# Fitting a nanobody to an acidic patch on a DUF952 protein

How does a binder grip a surface where charges sit right beside greasy side chains? The target, a DUF952-domain-containing protein from Auriculariales, presents acidic Asp35, Glu36 and Asp38 close to nonpolar Val31 and Phe40. Covering the nonpolar groups can pay, but polar groups that lose their water need new partners.

Target sequence: MADTAAQSPRFVYKLLSSAPPEPLQSSKPLVTALDEQDGFMHLSTALQVPKTLARFYSKDEFIWIVKIPFTGAFLEASKWDASSTGELFPHLYGDVAVDQEKDGWSIRKVKRAADEDWFKALDGASWLEF

Starting nanobody: QVQLQESGGGSVQAGGSLTLSCAASGYTRGIAVTGWFRQAPGKENEGVAAIGRLLGSTTYADSVKGRFTISRDNAKDTVYLRMNSLKPEDTAIYYCASRRFDRASGEESFYWGQGTQVTVSS

A model of the two together, with the target as the first chain:
């Protein structure tokens, strides 16, 4: 239904304030307190990452970003939901088995300079692919 | 809207077992927690057990720890309460309840079943 080419990026991203265990064997270790409270995993597209970090991770100097190929079982378990502004965000409903290396999932720790905003810190980040 | 349908209640002798079921239907997307409450005659409503959707984390009232087990089958949108070693004090109407929080609107929704009677005779 909402799975058109215009709404199907090649990757989605999970933002974490602490290092997830590696290797990942499922999506469960990525569940944050907010996700648990809401009943689904919050995800971001590449375009949504800087503003999500600016809004909800404004005090964090480090963040872990999990880059997830938006395909297969993960895509099938995901839905697009509107925020209060009407912007669509990807949400994962349920748990997904993962073979981190085989499935092409990657985890990157990102550090920003003191007082640098997240938009600046991520400027030119070619690894944030749509 | 979400509808919750309890089943599995009945009468049993002390020391016996029962399993309650709570089947959810309708718009169940975004329900984060489902649990059981009970109300015995002349007593206030008591939380019994709850289970989270994403992690399956469980909580139990102290009065039922070690005797009751809550579990979830997400494919069937059904939550179970297995009650072992039942005591007359467990006699109550048991209600299934679910919580949804819509972060976009800030609204919390709670859904309740009709209740199912559990009677434990000595």
């Amino acid at each position: 239904m909402a799975d058109t080419a215009a709404q199907s990026p090649r990757f989605v991203y999970k933002l974490l304030s602490s290092a997830p265990p590696e290797p990942l064997q499922s999506s469960k270790p990525l569940v944050t307190a907010l996700d648990e409270q809401d009943g689904f995993m919050h995800l971001s597209t590449a375009l949504q990452v800087p503003k999500t970090l600016a809004r909800f991770y404004s005090k964090d100097e480090f963040i872990w970003i999990v880059k997830i190929p938006f395909t297969g079982a993960f895509l099938e378990a995901s839905k697009w939901d509107a925020s209060s502004t009407g912007e669509l965000f990807p949400h994962l409903y349920g748990d997904v088995a993962v073979d981190q290396e085989k499935d092409g999932w990657s985890i990157r720790k990102v550090k920003r300079a003191a007082d640098e905003d997240w938009f600046k810190a991520l400027d030119g980040a070619s690894w944030l692919e749509f | 809207q979400v509808q919750l349908q309890e089943s599995g209640g009945g009468s049993v002798q002390a020391g016996g077992s029962l399993t309650l079921s709570c089947a959810a239907s309708g718009y169940t997307r975004g329900i984060a927690v489902t649990g059981w409450f009970r109300q015995a005659p002349g007593k206030e409503n008591e939380g019994v057990a709850a289970i989270g959707r994403l992690l399956g984390s469980t909580t139990y009232a102290d009065s039922v720890k070690g005797r009751f087990t809550i579990s979830r089958d997400n494919a069937k949108d059904t939550v179970y309460l297995r009650m072992n070693s039942l005591k007359p004090e467990d006699t109550a109407i048991y209600y299934c309840a679910s919580r949804r929080f819509d972060r976009a609107s800030g609204e919390e929704s709670f859904y309740w079943g009709q209740g199912t009677q559990v009677t434990v005779s000595s």

Numbering runs sequentially along each chain, rather than by an antibody scheme. All structures and binding outcomes here are predicted, and none is measured. Each variant makes replacements in the nanobody's best version so far, called the parent sequence.

## Arg103 to Pro

Arg103, in CDR3, lies against target Leu34, hydrogen-bonds to Gln37 and forms a salt bridge with Asp38. Carrying proline here, the binder is predicted to bind better than the parent sequence, and the replacement is kept.

Pro103 rests on different target residues: Phe40, Asp81 and His91. Binder Phe101 now meets target Asp38 and Phe40, while binder Ala104 forms a backbone-to-backbone hydrogen bond with target Ala82. Proline restricts the backbone, so it probably favors a loop shape that repays the lost salt bridge.

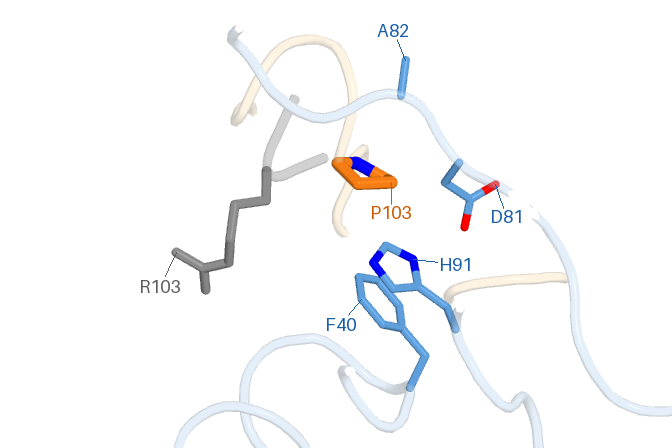
Arg103 to Pro near target Phe40, Asp81, Ala82 and His91, with the old binder laid onto the new pose (old side chain gray, new orange, target residues blue). Here and below, any dashes link polar atoms that lie close in one sampled model; a bond that most other predictions lack is treated as absent in the text.

## Arg29 to Phe, Phe101 to Gln and Ala104 to Thr

Arg29, in CDR1, touches target Lys79 and Tyr93 and pairs with the charge of Asp81. Phe101 and Ala104 hold the contacts just described. If you make these replacements, predicted binding drops sharply.

No reliable complex emerges. Lost charge pairing, lost aromatic packing or crowding at binder position 104 could each contribute.

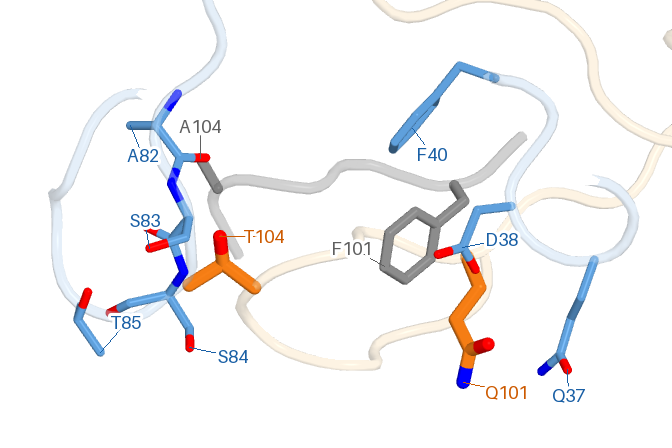
Phe101 to Gln and Ala104 to Thr, overlaid on the parent pose near target Asp38, Phe40 and Ala82.

## Pro103 to Glu

Pro103 sits against target Phe40, Asp81 and His91. Predicted affinity with glutamate stands far below that of the parent sequence.

The binder cannot be placed with confidence. Glutamate likely loosens the loop and brings a negative charge near target Asp81.

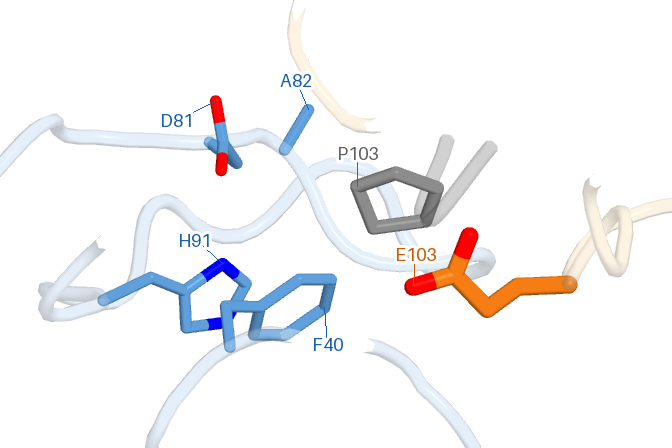
Pro103 to Glu, overlaid on the parent pose near target Phe40, Asp81 and His91.

## Leu54 to Phe

Leu54, in CDR2, nestles among target Val31, Asp35, Gly39 and Phe40. Set against the parent sequence, the phenylalanine variant is computed to bind far more weakly.

Its position on the target is uncertain. Both residues are hydrophobic, so shape is the likelier problem: a broad, rigid ring may not fit.

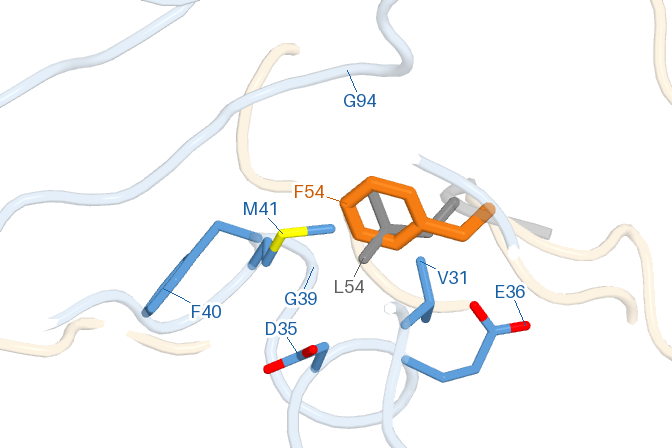
Leu54 to Phe beside target Val31, Asp35, Gly39 and Phe40.

## Phe101 to Ala

Phe101 covers target Asp38 and Phe40. Carrying alanine instead, the binder is expected to bind worse than the parent sequence.

Ala101 reaches only Asp38. Binder Pro103 also loses target His91, and binder Ala104 loses its hydrogen bond to target Ala82. The ring seems to brace the loop as well as supply contact.

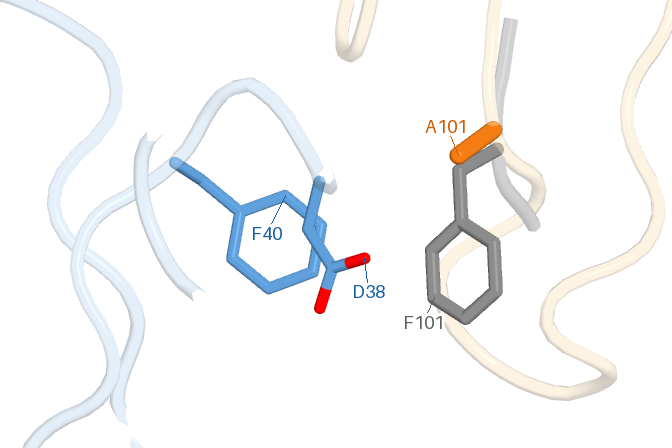
Phe101 to Ala beside target Asp38 and Phe40.

## Ala104 to Val

Ala104 bonds through its backbone to target Ala82. If you put valine here, modelled binding goes down.

Val104 only grazes target Ala82, Ser83 and Ser84. The hydrogen bond disappears, as does binder Pro103's contact with target His91. A branched side chain probably holds the backbones apart, showing how even a backbone bond can depend on side-chain size.

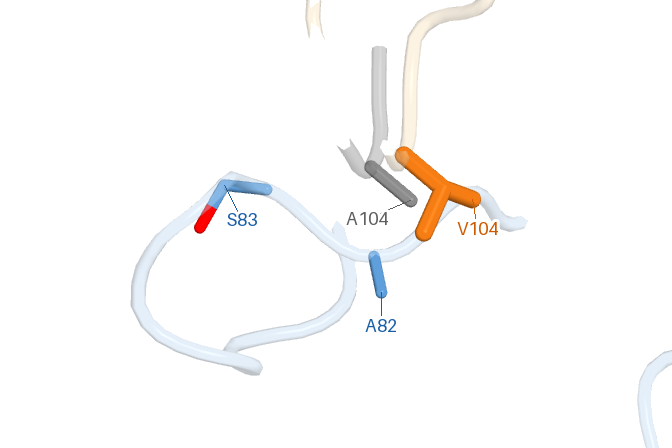
Ala104 to Val beside target Ala82 and Ser83.

## Arg29 to Gly, Ser57 to Gly and Phe101 to Pro

Arg29 makes its salt bridge with target Asp81, Ser57 hydrogen-bonds to target Glu36, and Phe101 lies on target Asp38 and Phe40. Computed affinity after these replacements falls far below that of the parent sequence.

No convincing arrangement is found. A charge, a hydroxyl and an aromatic ring all go at once, so their costs cannot be separated.

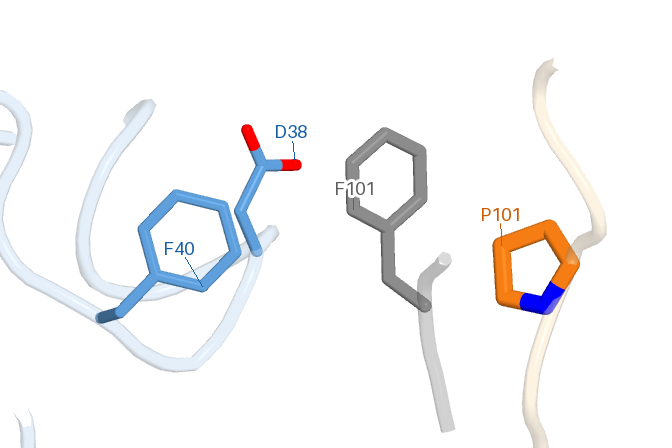
Phe101 to Pro, overlaid on the parent pose near target Asp38 and Phe40.

## Arg99 to Thr

Arg99, in CDR3, hydrogen-bonds to the backbone of target Gln37. Compared with the parent sequence, the threonine variant shows far inferior predicted binding.

The docking becomes unreliable. Threonine is probably too short to make that bond, and it lacks a positive charge to complement this acidic stretch.

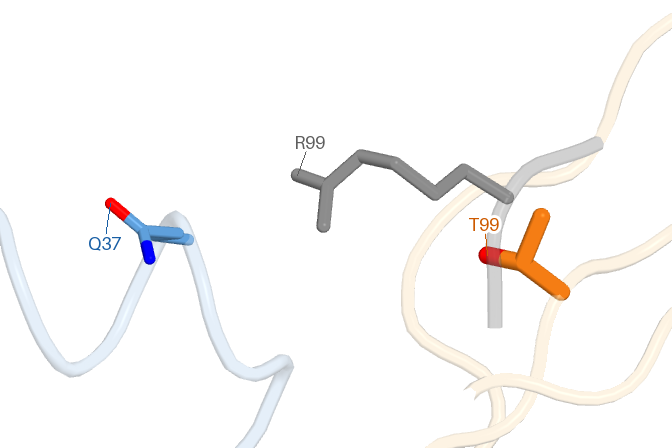
Arg99 to Thr beside target Gln37.

## Ala32 to Arg, Leu54 to Val and Arg99 to Ile

Ala32 brushes target Glu36 through Gly39, Leu54 fills the space by target Val31 and Phe40, and Arg99 bonds to target Gln37. Carrying these replacements, the binder is predicted to bind much worse than the parent sequence.

No trustworthy pose results. Losing Arg99 could suffice, given the threonine result, though Arg32 may also crowd the interface and Val54 may underfill it.

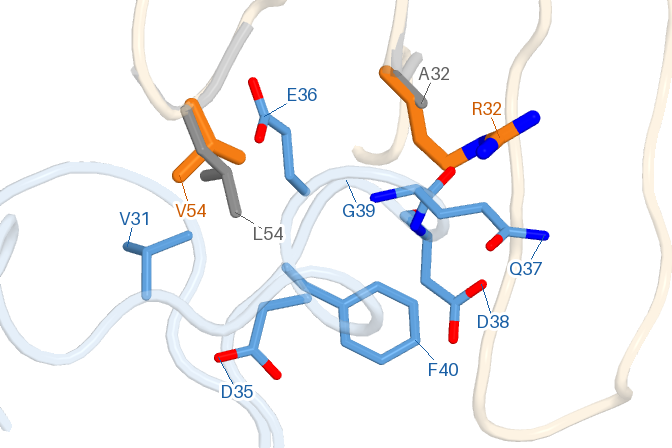
Ala32 to Arg and Leu54 to Val, overlaid on the parent pose near target Val31 and Asp35 through Phe40.

## Gly30 to Asp, Leu54 to Met and Ser57 to Thr

Gly30 skims target Asp38 and Tyr93, Leu54 contacts target Val31, Asp35, Gly39 and Phe40, and Ser57 bonds to target Glu36. If you make these replacements, predicted binding goes up. All three carry forward.

Asp30 settles against target Tyr93. Met54 keeps leucine's contacts and adds target Glu36 and Met41. Thr57 retains the side-chain bond to Glu36, and the backbones of binder Leu55, Gly56 and Thr57 now bond to it too. In CDR1, Tyr27 gains a hydrogen bond to target Lys79, while Arg29 lets go of Lys79 and Asp81.

Flexible methionine may fit where phenylalanine apparently cannot, letting CDR2 cradle the glutamate. Still, no replacement can be credited individually.

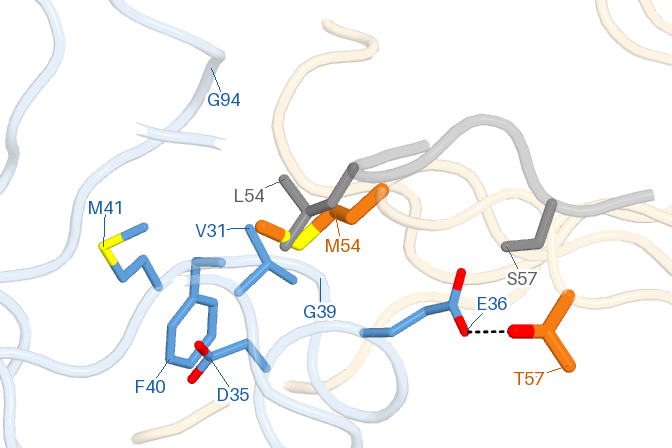
Leu54 to Met and Ser57 to Thr beside target Val31, Glu36, Phe40 and Met41.

## Pro103 to Leu

Pro103 still contacts target Phe40, Asp81 and His91. Expected affinity with leucine lies far below that of the parent sequence.

The complex is no longer confidently modelled. Leucine adds no charge, which suggests that repulsion need not be the whole explanation for the glutamate result.

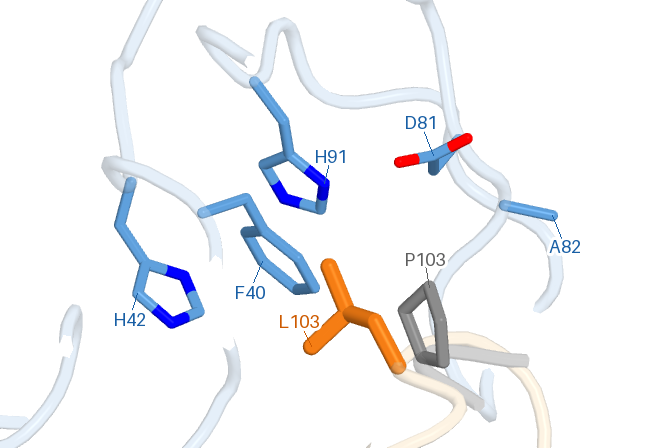
Pro103 to Leu, overlaid on the parent pose near target Phe40, Asp81 and His91.

## Tyr27 to Phe, Leu55 to Arg and Ala104 to Gly

Tyr27 bonds to target Lys79, Leu55 leans on target Val31 and Glu36, and Ala104 bonds to target Ala82. Set against the parent sequence, this variant is computed to be a far weaker binder.

It finds no dependable placement. Removing a hydroxyl, putting charge beside target Val31 and loosening CDR3 are all plausible causes.

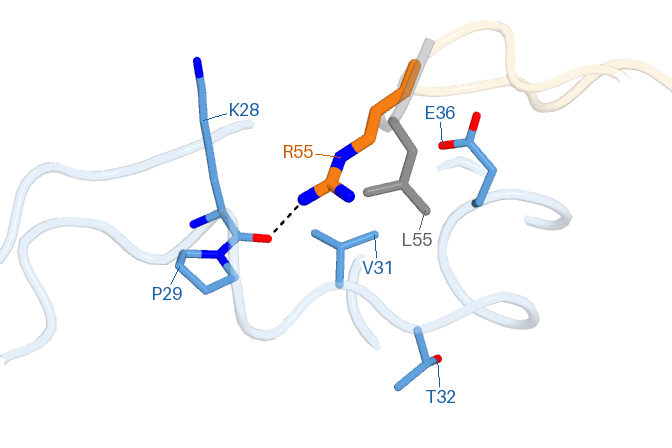
Leu55 to Arg beside target Lys28, Val31 and Glu36.

## Pro103 to Met

Pro103 occupies the spot by target Phe40, Asp81 and His91. Carrying methionine there, the binder is predicted to bind much worse than the parent sequence.

The pose is again uncertain. Neither a branched nor a flexible hydrophobic chain substitutes, pointing to proline's compact ring and backbone constraint. The original arginine may have compensated through its own polar contacts.

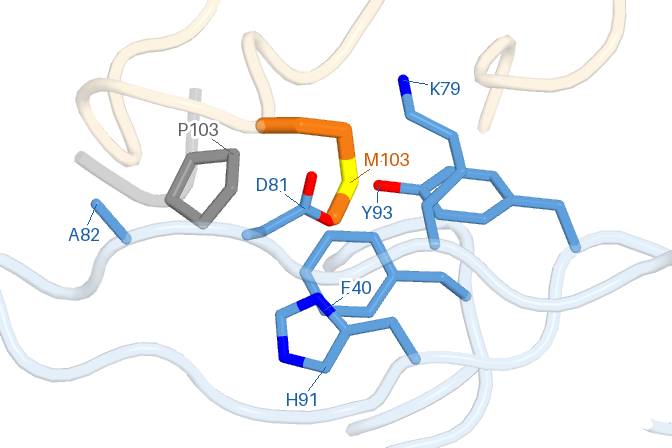
Pro103 to Met, overlaid on the parent pose near target Phe40, Asp81 and His91.

## Leu55 to Arg, Thr57 to Glu and Ala104 to Ser

Leu55 touches target Val31, both Leu55 and Thr57 bond to target Glu36, and Ala104 pairs with target Ala82. If you make these replacements, modelled binding falls steeply.

No clear binding mode remains. Glu57 may repel target Glu36. Arg55 is also suspect, having appeared in another poor variant, but it is never tested alone.

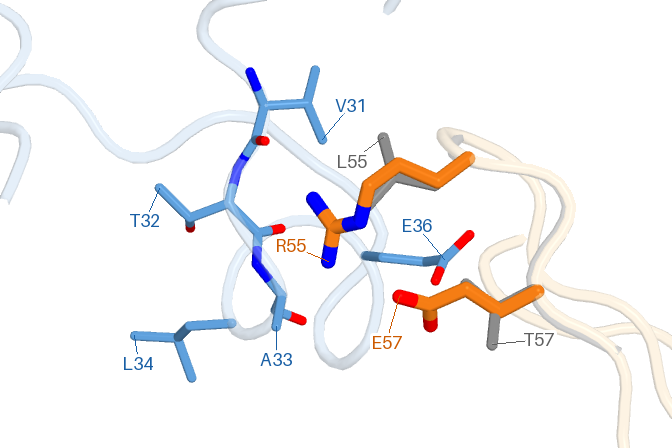
Leu55 to Arg and Thr57 to Glu, overlaid on the parent pose near target Val31 and Glu36.

## Ser109 to Thr

Ser109, in CDR3, has no lasting contact with the target. Predicted affinity with threonine stands above that of the parent sequence, and the replacement is kept.

Thr109 makes no steady contact either, although binder Ala104 now packs against target Ala82. An indirect effect on loop shape is possible, but the contacts do not establish a cause.

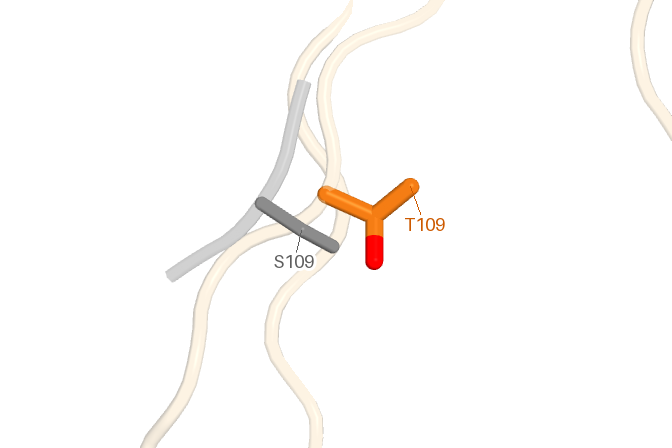
Ser109 to Thr, with no target residue close enough to be drawn.

## Asp30 to Tyr, Arg53 to Gly and Arg99 to Asn

Asp30 rests on target Tyr93, while Arg53 and Arg99 bond to the backbones of target Gly39 and Gln37, respectively. Compared with the parent sequence, this variant has far inferior predicted binding.

Its orientation cannot be pinned down. Losing both arginines likely weakens the hold on the acidic stretch, and the bulk of Tyr30 may contribute.

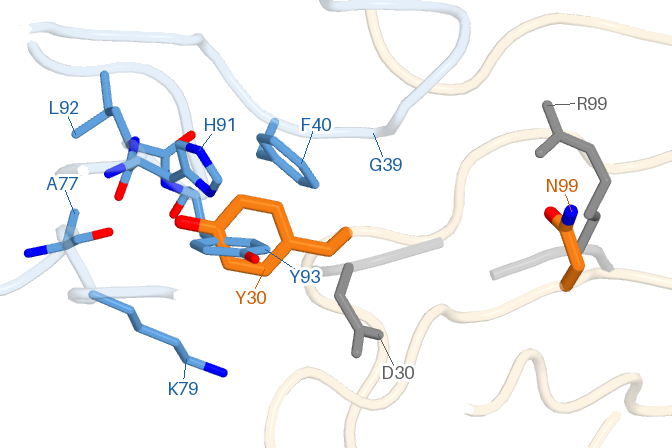
Asp30 to Tyr and Arg99 to Asn, overlaid on the parent pose near target Gly39, Phe40 and Tyr93.

## What this target wants from a binder

The best design combines Gly30 to Asp, Leu54 to Met, Ser57 to Thr, Arg103 to Pro and Ser109 to Thr. It is predicted to bind far better than the starting nanobody, with moderate confidence in the modelled interface.

Final sequence: QVQLQESGGGSVQAGGSLTLSCAASGYTRDIAVTGWFRQAPGKENEGVAAIGRMLGTTTYADSVKGRFTISRDNAKDTVYLRMNSLKPEDTAIYYCASRRFDPASGEETFYWGQGTQVTVSS

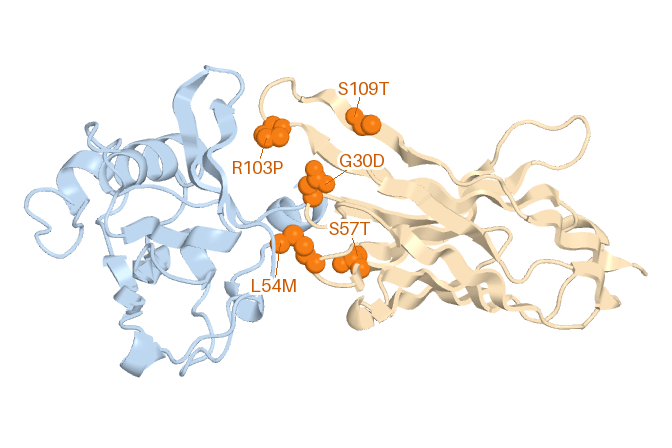
The final complex, with the target pale blue, the binder pale orange and side chains that differ from the start as orange spheres.

In CDR3, the predictions favor Arg99 reaching the backbone of target Gln37, aromatic Phe101 on target Asp38 and Phe40, and rigid Pro103 against target Phe40 and His91. A small Ala104 appears to let the backbone pair with target Ala82, and Thr109 seems to help indirectly.

In CDR2, they favor a pliable hydrophobic chain such as Met54 beside target Val31 and Phe40, with Leu55 alongside. The backbone of binder residues 55 to 57 and the Thr57 hydroxyl hold target Glu36, while binder Arg53 bonds to target Gly39. In CDR1, Tyr27 and Asp30 meet target Lys79 and Tyr93. Evidence for Tyr27, Asp30, Arg53, Met54, Leu55 and Thr57 comes from combined replacements, so it is less firm.

The predictions argue against phenylalanine at binder position 54, shortening Arg99 or Phe101, branching at 104, and trading Pro103 for a longer chain. Across this site, they appear to reward loop shape and well-placed hydrogen bonds more than added bulk or salt bridges.